Engineer: The target is a predicted metal-binding protein from Enterobacteriaceae, related to the C-terminal domain of SecA.

Target sequence, possibly a single domain: MKTGPLTESELEWLDETIAKYATDASIIDVSELDGMLTAVLSSPLEIEPAEWMFAVWGGAEHVPHWATDRERDRFVNLTLQHMSDIADRLNDYPISLNRCMAPAKKKIRS

Starting antibody Fv, numbered sequentially along each chain: VH: EVKLEESGGGLVQPGGSMKLSCAASGFKFSWWASDWVRQSPEKGLEWVAEIKNSYLGYATNYAESVKGRFTISRDDSRSVVYLQMNNLKPEDTGIYYCTGNLFKYWGQGTTLTVSS VL: DIVLTQSPASLAVSLGQRATISCRASESLDPDEASWLNWFQQKAGQPPKFLIYAASNLQSGVPARFSGSGSGTDFSLIIHPVEEDDTAVYFCQQTASNRPTFGGGTKLEIK

A model of the two together, with the target as the first chain:
């Protein structure tokens, strides 16, 4: 779709979708997603989407029963787009990334 | 530099088979779904097939006009997507584009001609 | 499949003026409050070039004189001011379904 940062409404949608399907095993908000994506990108090993996207939910057995294929695909695509933006920032501004990834006071950055 | 390079096009008789390949570089190929899109003067741009990433189980979708005849596949270790085309018809004639990153990146295309 | 109807089929616009290209969908493209409509530019002998996503968002590197608008079933691509480099065929595309479709194209000529 795009290569730039997610819009505020796209980040809010991700945050709400994580909350909608969260369990005791999963991440719970977009702030934890940011932390996980940063850790994956900082790994010396290249980690494929199949490995870390299941970890979003706490394992393959905790993957949501998505309401629609479109909802599932949107979550995957926005997460990958967000990860690409984090990767660009890590290459350009490694120290500044922590401030950009801090959770917004309303669950997302504003 | 992002690059998508299609190969395998050519002239084939109706009822024949052909396999297209597309080599990708310069972006995270394995992260994204990949799609084939074809173009002809008669039909314009026509989406052909999609294959999703490994997290989505490499699930596939096909245009109704090619379903049952075409098979999309990918090899993430080699950053290649394939299109196996069987029982080809004259209406399959066109330029076939490989695309990546949700239609953001396009190759130059490879031409398929299905004619007696 | 969702049908996209573009109009006009071709138009000629004077340098520096406004070009408006319409795309109408056979059903709404707004699942989840996002408009799943893209715009592409194709110059002769080249593959399509990604211009606009989600109806109104410019792809990186696309000049600000391109803009997109619309929702539901009615969408527009606006080029203002038109420059000579804008001579091309423009296509809309929907990705609201799992079977993307394209409009028939609109040929823009300068002068």
């Amino acid at each position: 779709m795009k290569t730039g940062p997610l819009t505020e409404s796209e980040l809010e949608w991700l945050d709400e979708t994580i909350a909608k399907y969260a369990t005791d095993a999963s991440i719970i908000d977009v702030s934890e997603l940011d932390g996980m994506l940063t850790a994956v990108l900082s790994s010396p090993l290249e980690i494929e989407p199949a490995e870390w996207m299941f970890a979003v939910w706490g394992g393959a057995e905790h993957v949501p029963h998505w309401a629609t294929d479109r909802e599932r695909d949107r979550f995957v695509n926005l997460t990958l787009q967000h990860m690409s933006d984090i990767a660009d920032r890590l290459n350009d501004y490694p120290i500044s990334l922590n401030r950009c990834m801090a959770p917004a006071k309303k669950k997302i950055r504003s | 530099e992002v690059k998508l390079e299609e190969s395998g096009g050519g002239l084939v008789q109706p009822g024949g088979s052909m396999k297209l390949s597309c080599a990708a570089s310069g972006f995270k190929f394995s992260w994204w779904a990949s799609d084939w899109v074809r173009q002809s003067p008669e039909k314009g741009l026509e989406w052909v097939a999609e294959i999703k990433n490994s997290y989505l189980g490499y699930a596939t979708n096909y245009a109704e006009s090619v379903k049952g005849r075409f098979t999309i596949s990918r090899d993430d270790s080699r950053s290649v997507v394939y299109l196996q085309m069987n029982n080809l018809k004259p209406e399959d004639t066109g330029i076939y584009y490989c695309t990546g990153n949700l239609f953001k990146y396009w190759g130059q295309g490879t031409t398929l001609t299905v004619s007696s | 499949d969702i049908v996209l109807t573009q109009s006009p089929a071709s138009l000629a616009v004077s340098l520096g003026q406004r070009a408006t290209i319409s795309c109408r969908a056979s059903e709404s493209l707004d699942p989840d409050e996002a408009s799943w409509l893209n715009w592409f530019q194709q110059k002769a002998g080249q593959p399509p070039k990604f211009l606009i996503y989600a109806a109104s968002n410019l792809q990186s590197g696309v000049p600000a004189r391109f803009s997109g608008s619309g929702s539901g079933t009615d969408f527009s691509l606006i080029i203002h001011p038109v420059e000579e480099d804008d001579t091309a065929v423009y296509f809309c595309q929907q990705t609201a379904s799992n079977r993307p479709t394209f409009g028939g194209g609109t040929k823009l000529e300068i002068k």

Analyst: Every structure and effect on binding here is a model's estimate, and none is a measurement.

Engineer: How does heavy L102A change affinity for the target?

Analyst: It is predicted to lower it. Heavy Leu102, in CDR-H3, rests against the target's Met1 and Asn77. With alanine, the model cannot place the antibody reliably, perhaps because a methyl group is too short to fill that space. Leucine stays.

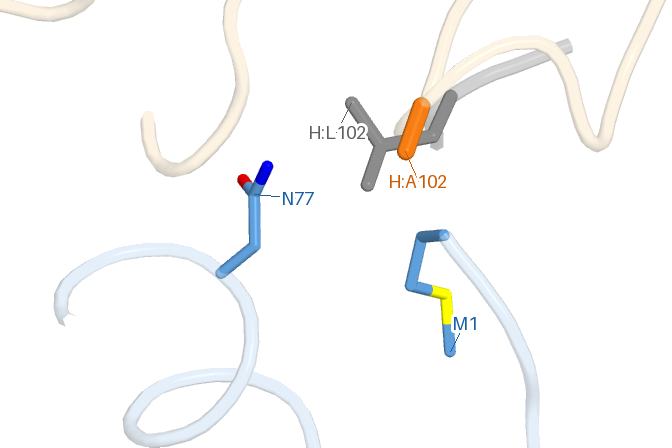
Heavy L102A with target Met1 and Asn77, showing the old side chain in gray, the new one in orange and the target's residues in blue. Here and below, any dashes link polar atoms that lie close in one sampled model; the discussion ignores those that don't recur across predictions.

Engineer: Tell me plainly whether heavy L56F helps or harms binding.

Analyst: It harms predicted binding. Heavy Leu56, in CDR-H2, lies against Arg72 and Val76 on a target helix. The phenylalanine variant has no dependable pose, so I can only infer that a rigid ring fits there less well. It is dropped.

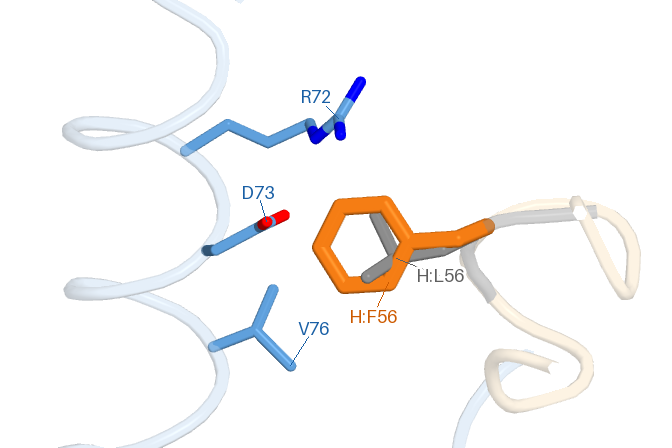
Heavy L56F laid onto the earlier design's pose, with target Arg72, Asp73 and Val76.

Engineer: Does light Q59L improve recognition of the target?

Analyst: Yes, predicted recognition improves, making this the best design so far. Light Gln59, in CDR-L2, only grazes the target's Met1, Lys2 and Thr3, and leucine just brushes Met1. A nonpolar neighbour may suit that methionine, but such faint contacts do not really explain the gain.

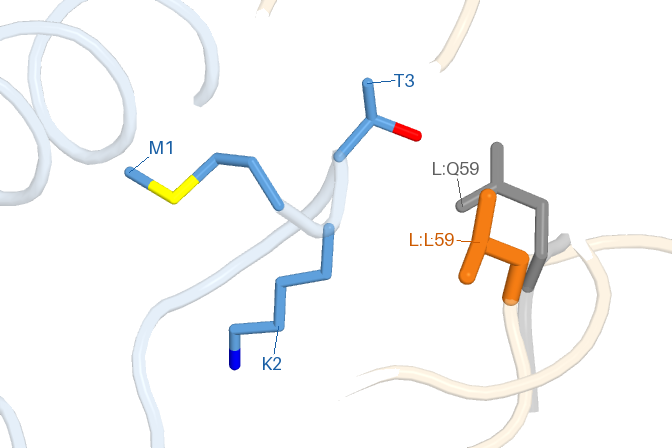
Light Q59L with target Met1, Lys2 and Thr3.

Engineer: Might adding heavy K104N be expected to weaken binding?

Analyst: No, it is expected to bind better, and it joins light Q59L in the best design so far. Heavy Lys104, in CDR-H3, hydrogen-bonds to the target's Thr3. Asparagine instead bonds to the backbone of Met1 and sits against Lys2. Removing a positive charge near that lysine may also help.

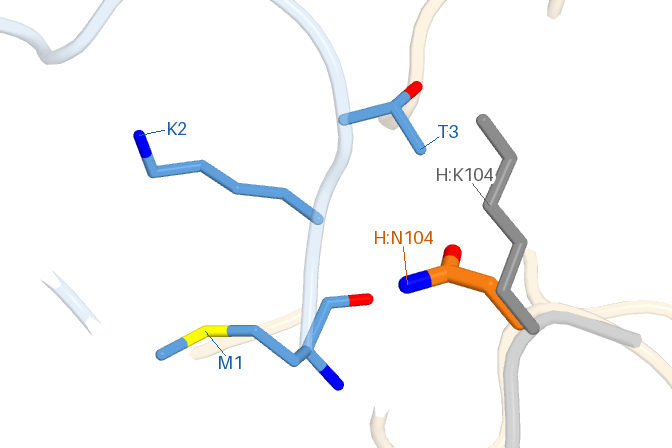
Heavy K104N with target Met1, Lys2 and Thr3.

Engineer: How does the heavy W31A variant compare in affinity with the best design so far?

Analyst: It falls far short in the prediction and is set aside. Heavy Trp31, in CDR-H1, spans the target's Pro49, Leu80, Met83 and Ser84, whereas alanine reaches only Pro49. The antibody shifts, and heavy Ser30 meets Pro49 but loses its hydrogen bond to the target's Glu48. Heavy Trp32 also leaves the target's Gln81. The broad indole seems to anchor the loop on this largely hydrophobic patch.

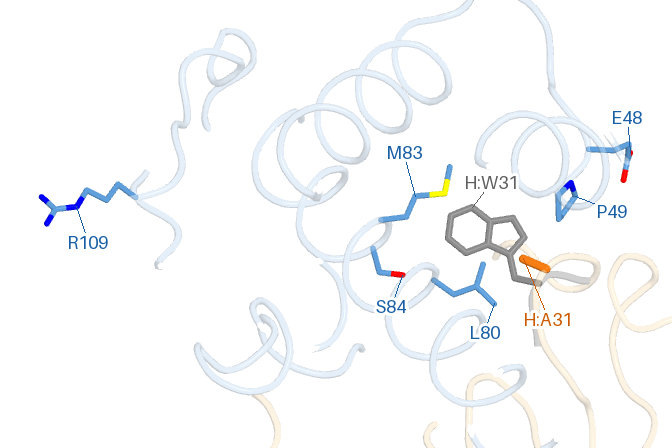
Heavy W31A with target Glu48, Pro49, Leu80, Met83, Ser84 and Arg109.

Engineer: Predict the consequence of heavy Y55W for target engagement.

Analyst: Much weaker engagement is predicted, so tyrosine is kept. Heavy Tyr55, in CDR-H2, nestles among the target's Ala50, Met53, Phe54 and Val76. Tryptophan leaves the model unsure where the antibody sits. The site may be too snug for the larger ring system.

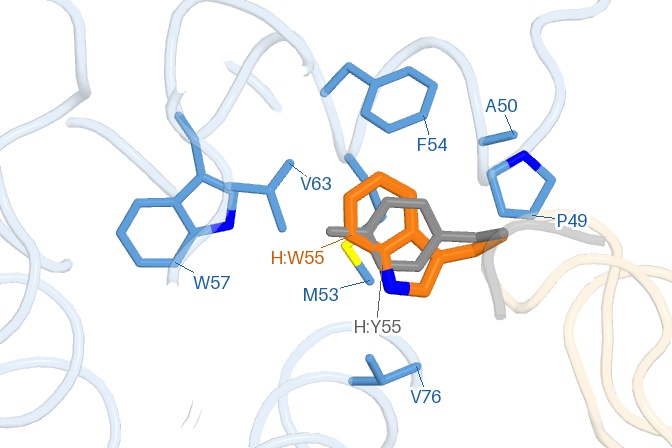
Heavy Y55W with target Pro49, Ala50, Met53, Phe54, Trp57, Val63 and Val76.

Engineer: What does heavy Y55R do to affinity?

Analyst: Predicted affinity drops sharply, again without a trustworthy pose, and the mutation is discarded. Arginine would bring a charge into the nonpolar surroundings that hold the tyrosine ring. Together with the tryptophan result, this suggests that the site selects for both shape and chemistry.

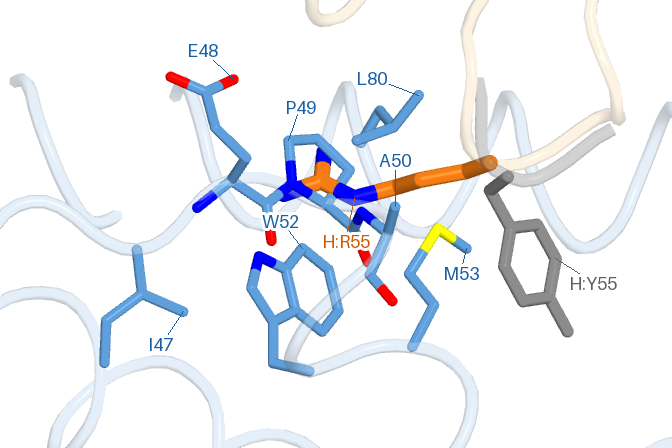
Heavy Y55R laid onto the earlier design's pose, with target Ile47, Glu48, Pro49, Ala50, Trp52, Met53 and Leu80.

Engineer: Does light W36Y help or harm binding?

Analyst: Neither, really, as modelled, so tryptophan remains. Light Trp36, in CDR-L1, lies against the target's Arg70 and Arg74, while tyrosine retains only Arg70. Aromatic faces pair well with arginine, and the smaller ring apparently does enough.

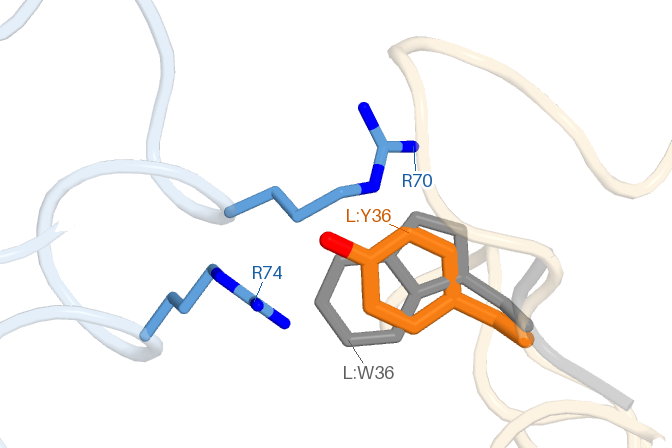
Light W36Y with target Arg70 and Arg74.

Engineer: Is the target recognized any better with heavy S54D?

Analyst: Yes, the model predicts better recognition, and this mutation is added to the best design so far. Heavy Ser54, in CDR-H2, hardly reaches the target's Ala50. Aspartate sits against it and hydrogen-bonds to its backbone. Ala50 lies near the start of a helix, where exposed backbone NH groups tend to welcome a carboxylate, which could explain the gain.

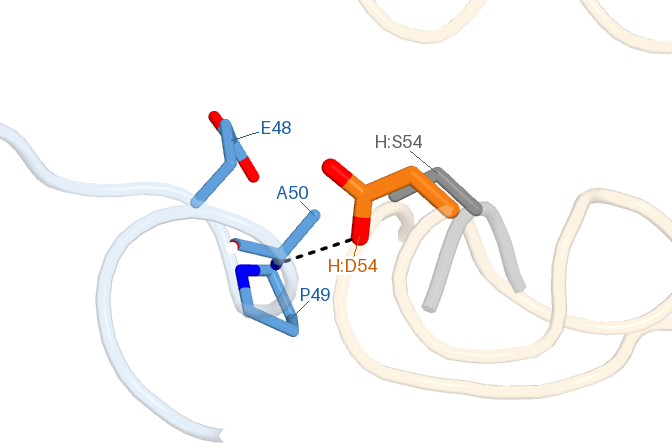
Heavy S54D with target Glu48, Pro49 and Ala50.

Engineer: Should we expect heavy L102F to bind more poorly?

Analyst: Yes, poorer binding is expected, and leucine stays. Phenylalanine keeps leucine's contact with the target's Met1 but loses Asn77. Since alanine also does worse, the position seems to favor a medium-sized, branched side chain that reaches both.

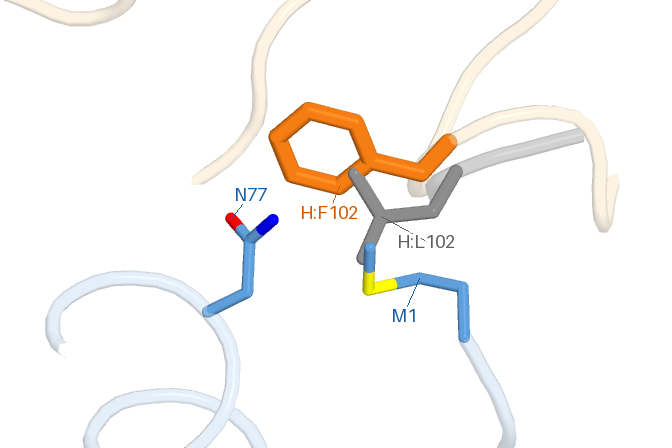
Heavy L102F with target Met1 and Asn77.

Engineer: Where does light L59F stand against the best design so far?

Analyst: It matches it closely in predicted affinity, so light Leu59 is retained. Leucine skims the target's Met1 and Lys2, while phenylalanine settles against Lys2. The closer contact brings no evident benefit, suggesting that this peripheral position accepts either hydrophobic shape.

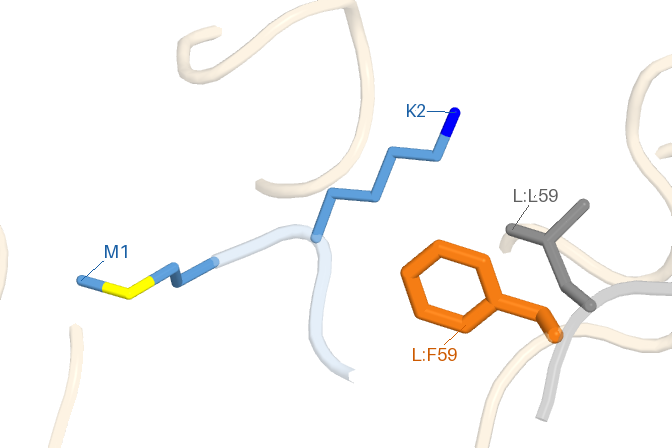
Light L59F with target Met1 and Lys2.

Engineer: What do you predict for engagement with heavy S30L?

Analyst: Far weaker engagement is predicted, so serine is kept. Heavy Ser30, in CDR-H1, hydrogen-bonds to the target's Glu48. Leucine has no hydroxyl for that and makes only glancing contact with Glu46 and Pro49. Heavy Lys28 also loses its salt bridge to Glu46, and heavy Asp54 ends up near the like charge of Glu48. The small polar residue probably keeps this acidic loop well paired.

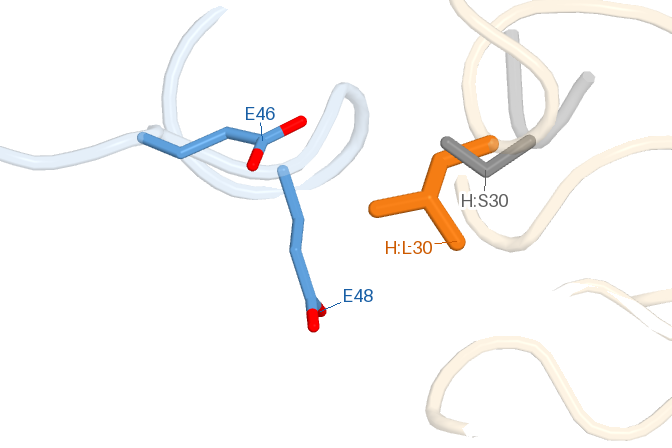
Heavy S30L with target Glu46 and Glu48.

Engineer: Which way does heavy W31Y move affinity?

Analyst: Steeply down in the prediction, so tryptophan stays. The antibody takes a different pose, in which tyrosine keeps the target's Pro49 and Met83 but gives up Leu80 and Ser84. It meets Val40, Glu46, Ile47 and Trp52 instead, with a hydrogen bond to the Ile47 backbone. New contacts in another pose need not mean a better fit. Like alanine, tyrosine seems unable to replace the indole as an anchor.

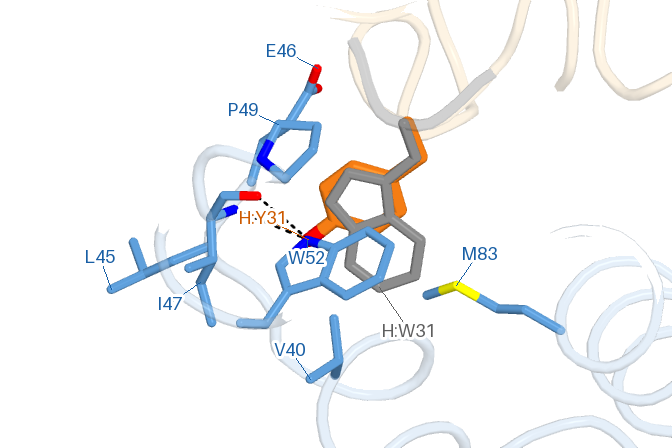
Heavy W31Y with the old binder laid onto the new pose, showing target Val40, Leu45, Glu46, Ile47, Pro49, Trp52 and Met83.

Engineer: Plainly, is light Y53H a help or a harm?

Analyst: Neither, as predicted binding is about the same, and the mutation is not carried forward. Light Tyr53, a framework residue, leans on the target's Lys2, and histidine does likewise. Either flat ring appears adequate.

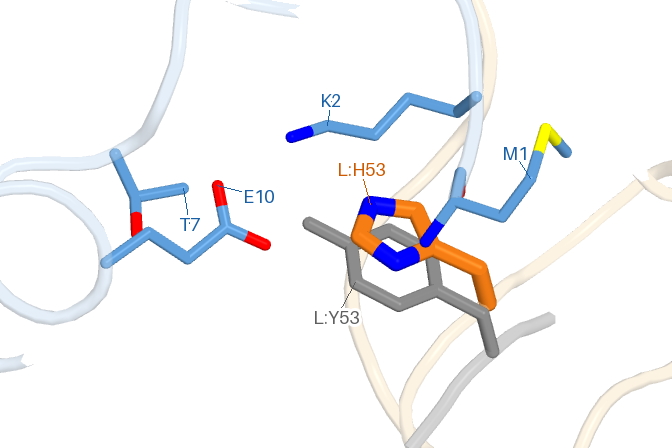
Light Y53H with target Met1, Lys2, Thr7 and Glu10.

Engineer: Does heavy D54R confer better recognition?

Analyst: No, predicted recognition becomes much worse, and aspartate stays. Arginine still touches the target's Ala50 and gains a salt bridge to Glu51, but the backbone hydrogen bond disappears. Heavy Trp31 also loses the target's Ser84, and heavy Tyr55 loses Pro49. An exposed salt bridge probably cannot repay the lost bond and the disturbance to those aromatic residues.

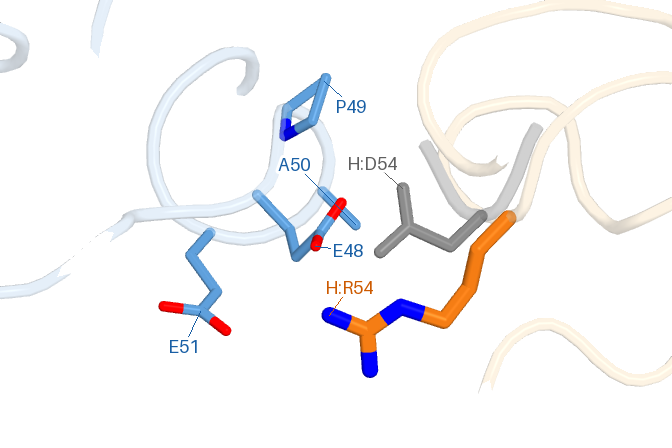
Heavy D54R with target Glu48, Pro49, Ala50 and Glu51.

Engineer: Which design is best overall?

Analyst: The one carrying light Q59L + heavy K104N + heavy S54D. It is predicted to bind far better than the starting antibody, with a confidently modelled interface.

Its sequence is: VH: EVKLEESGGGLVQPGGSMKLSCAASGFKFSWWASDWVRQSPEKGLEWVAEIKNDYLGYATNYAESVKGRFTISRDDSRSVVYLQMNNLKPEDTGIYYCTGNLFNYWGQGTTLTVSS VL: DIVLTQSPASLAVSLGQRATISCRASESLDPDEASWLNWFQQKAGQPPKFLIYAASNLLSGVPARFSGSGSGTDFSLIIHPVEEDDTAVYFCQQTASNRPTFGGGTKLEIK

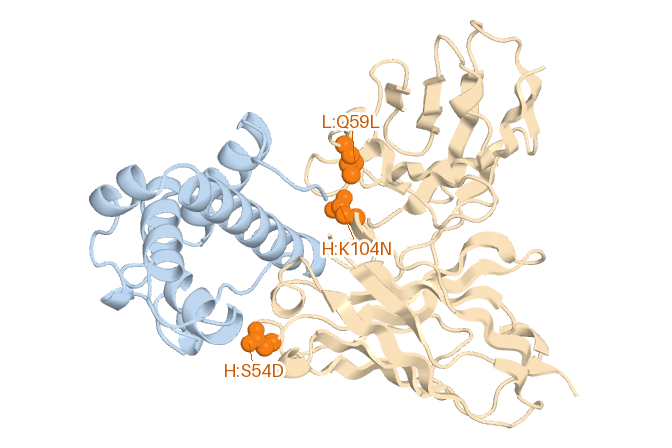
The whole final complex, with the target in pale blue, the binder in pale orange and side chains that differ from the start as orange spheres.

Engineer: What does this target want from a binder?

Analyst: The predictions favor closely fitted hydrophobic side chains on its helices. Heavy Trp31 covers the target's Pro49, Leu80, Met83 and Ser84, and heavy Tyr55 fits against Ala50, Met53, Phe54 and Val76. Leucines suit heavy 56, against Arg72 and Val76, and heavy 102, against Met1 and Asn77.

Beside that core, they favor short polar side chains: heavy Ser30 for the target's Glu48 and heavy Asp54 for the Ala50 backbone. Asparagine is preferred to lysine at heavy 104, although its contacts with the target's N-terminus do not persist in the final model. That model also has salt bridges from heavy Lys28, heavy Lys52 and light Asp32 to the target's Glu46, Asp73 and Arg70, respectively, none tested by mutating those antibody residues.

The light positions tried are more forgiving, accepting tryptophan or tyrosine at 36, tyrosine or histidine at 53, and leucine or phenylalanine at 59. In the heavy chain, the predictions argue against shrinking 31 or 102, putting larger rings at 55, 56 or 102, placing arginine at 54 or 55, and trading the hydroxyl at 30 for hydrophobic bulk.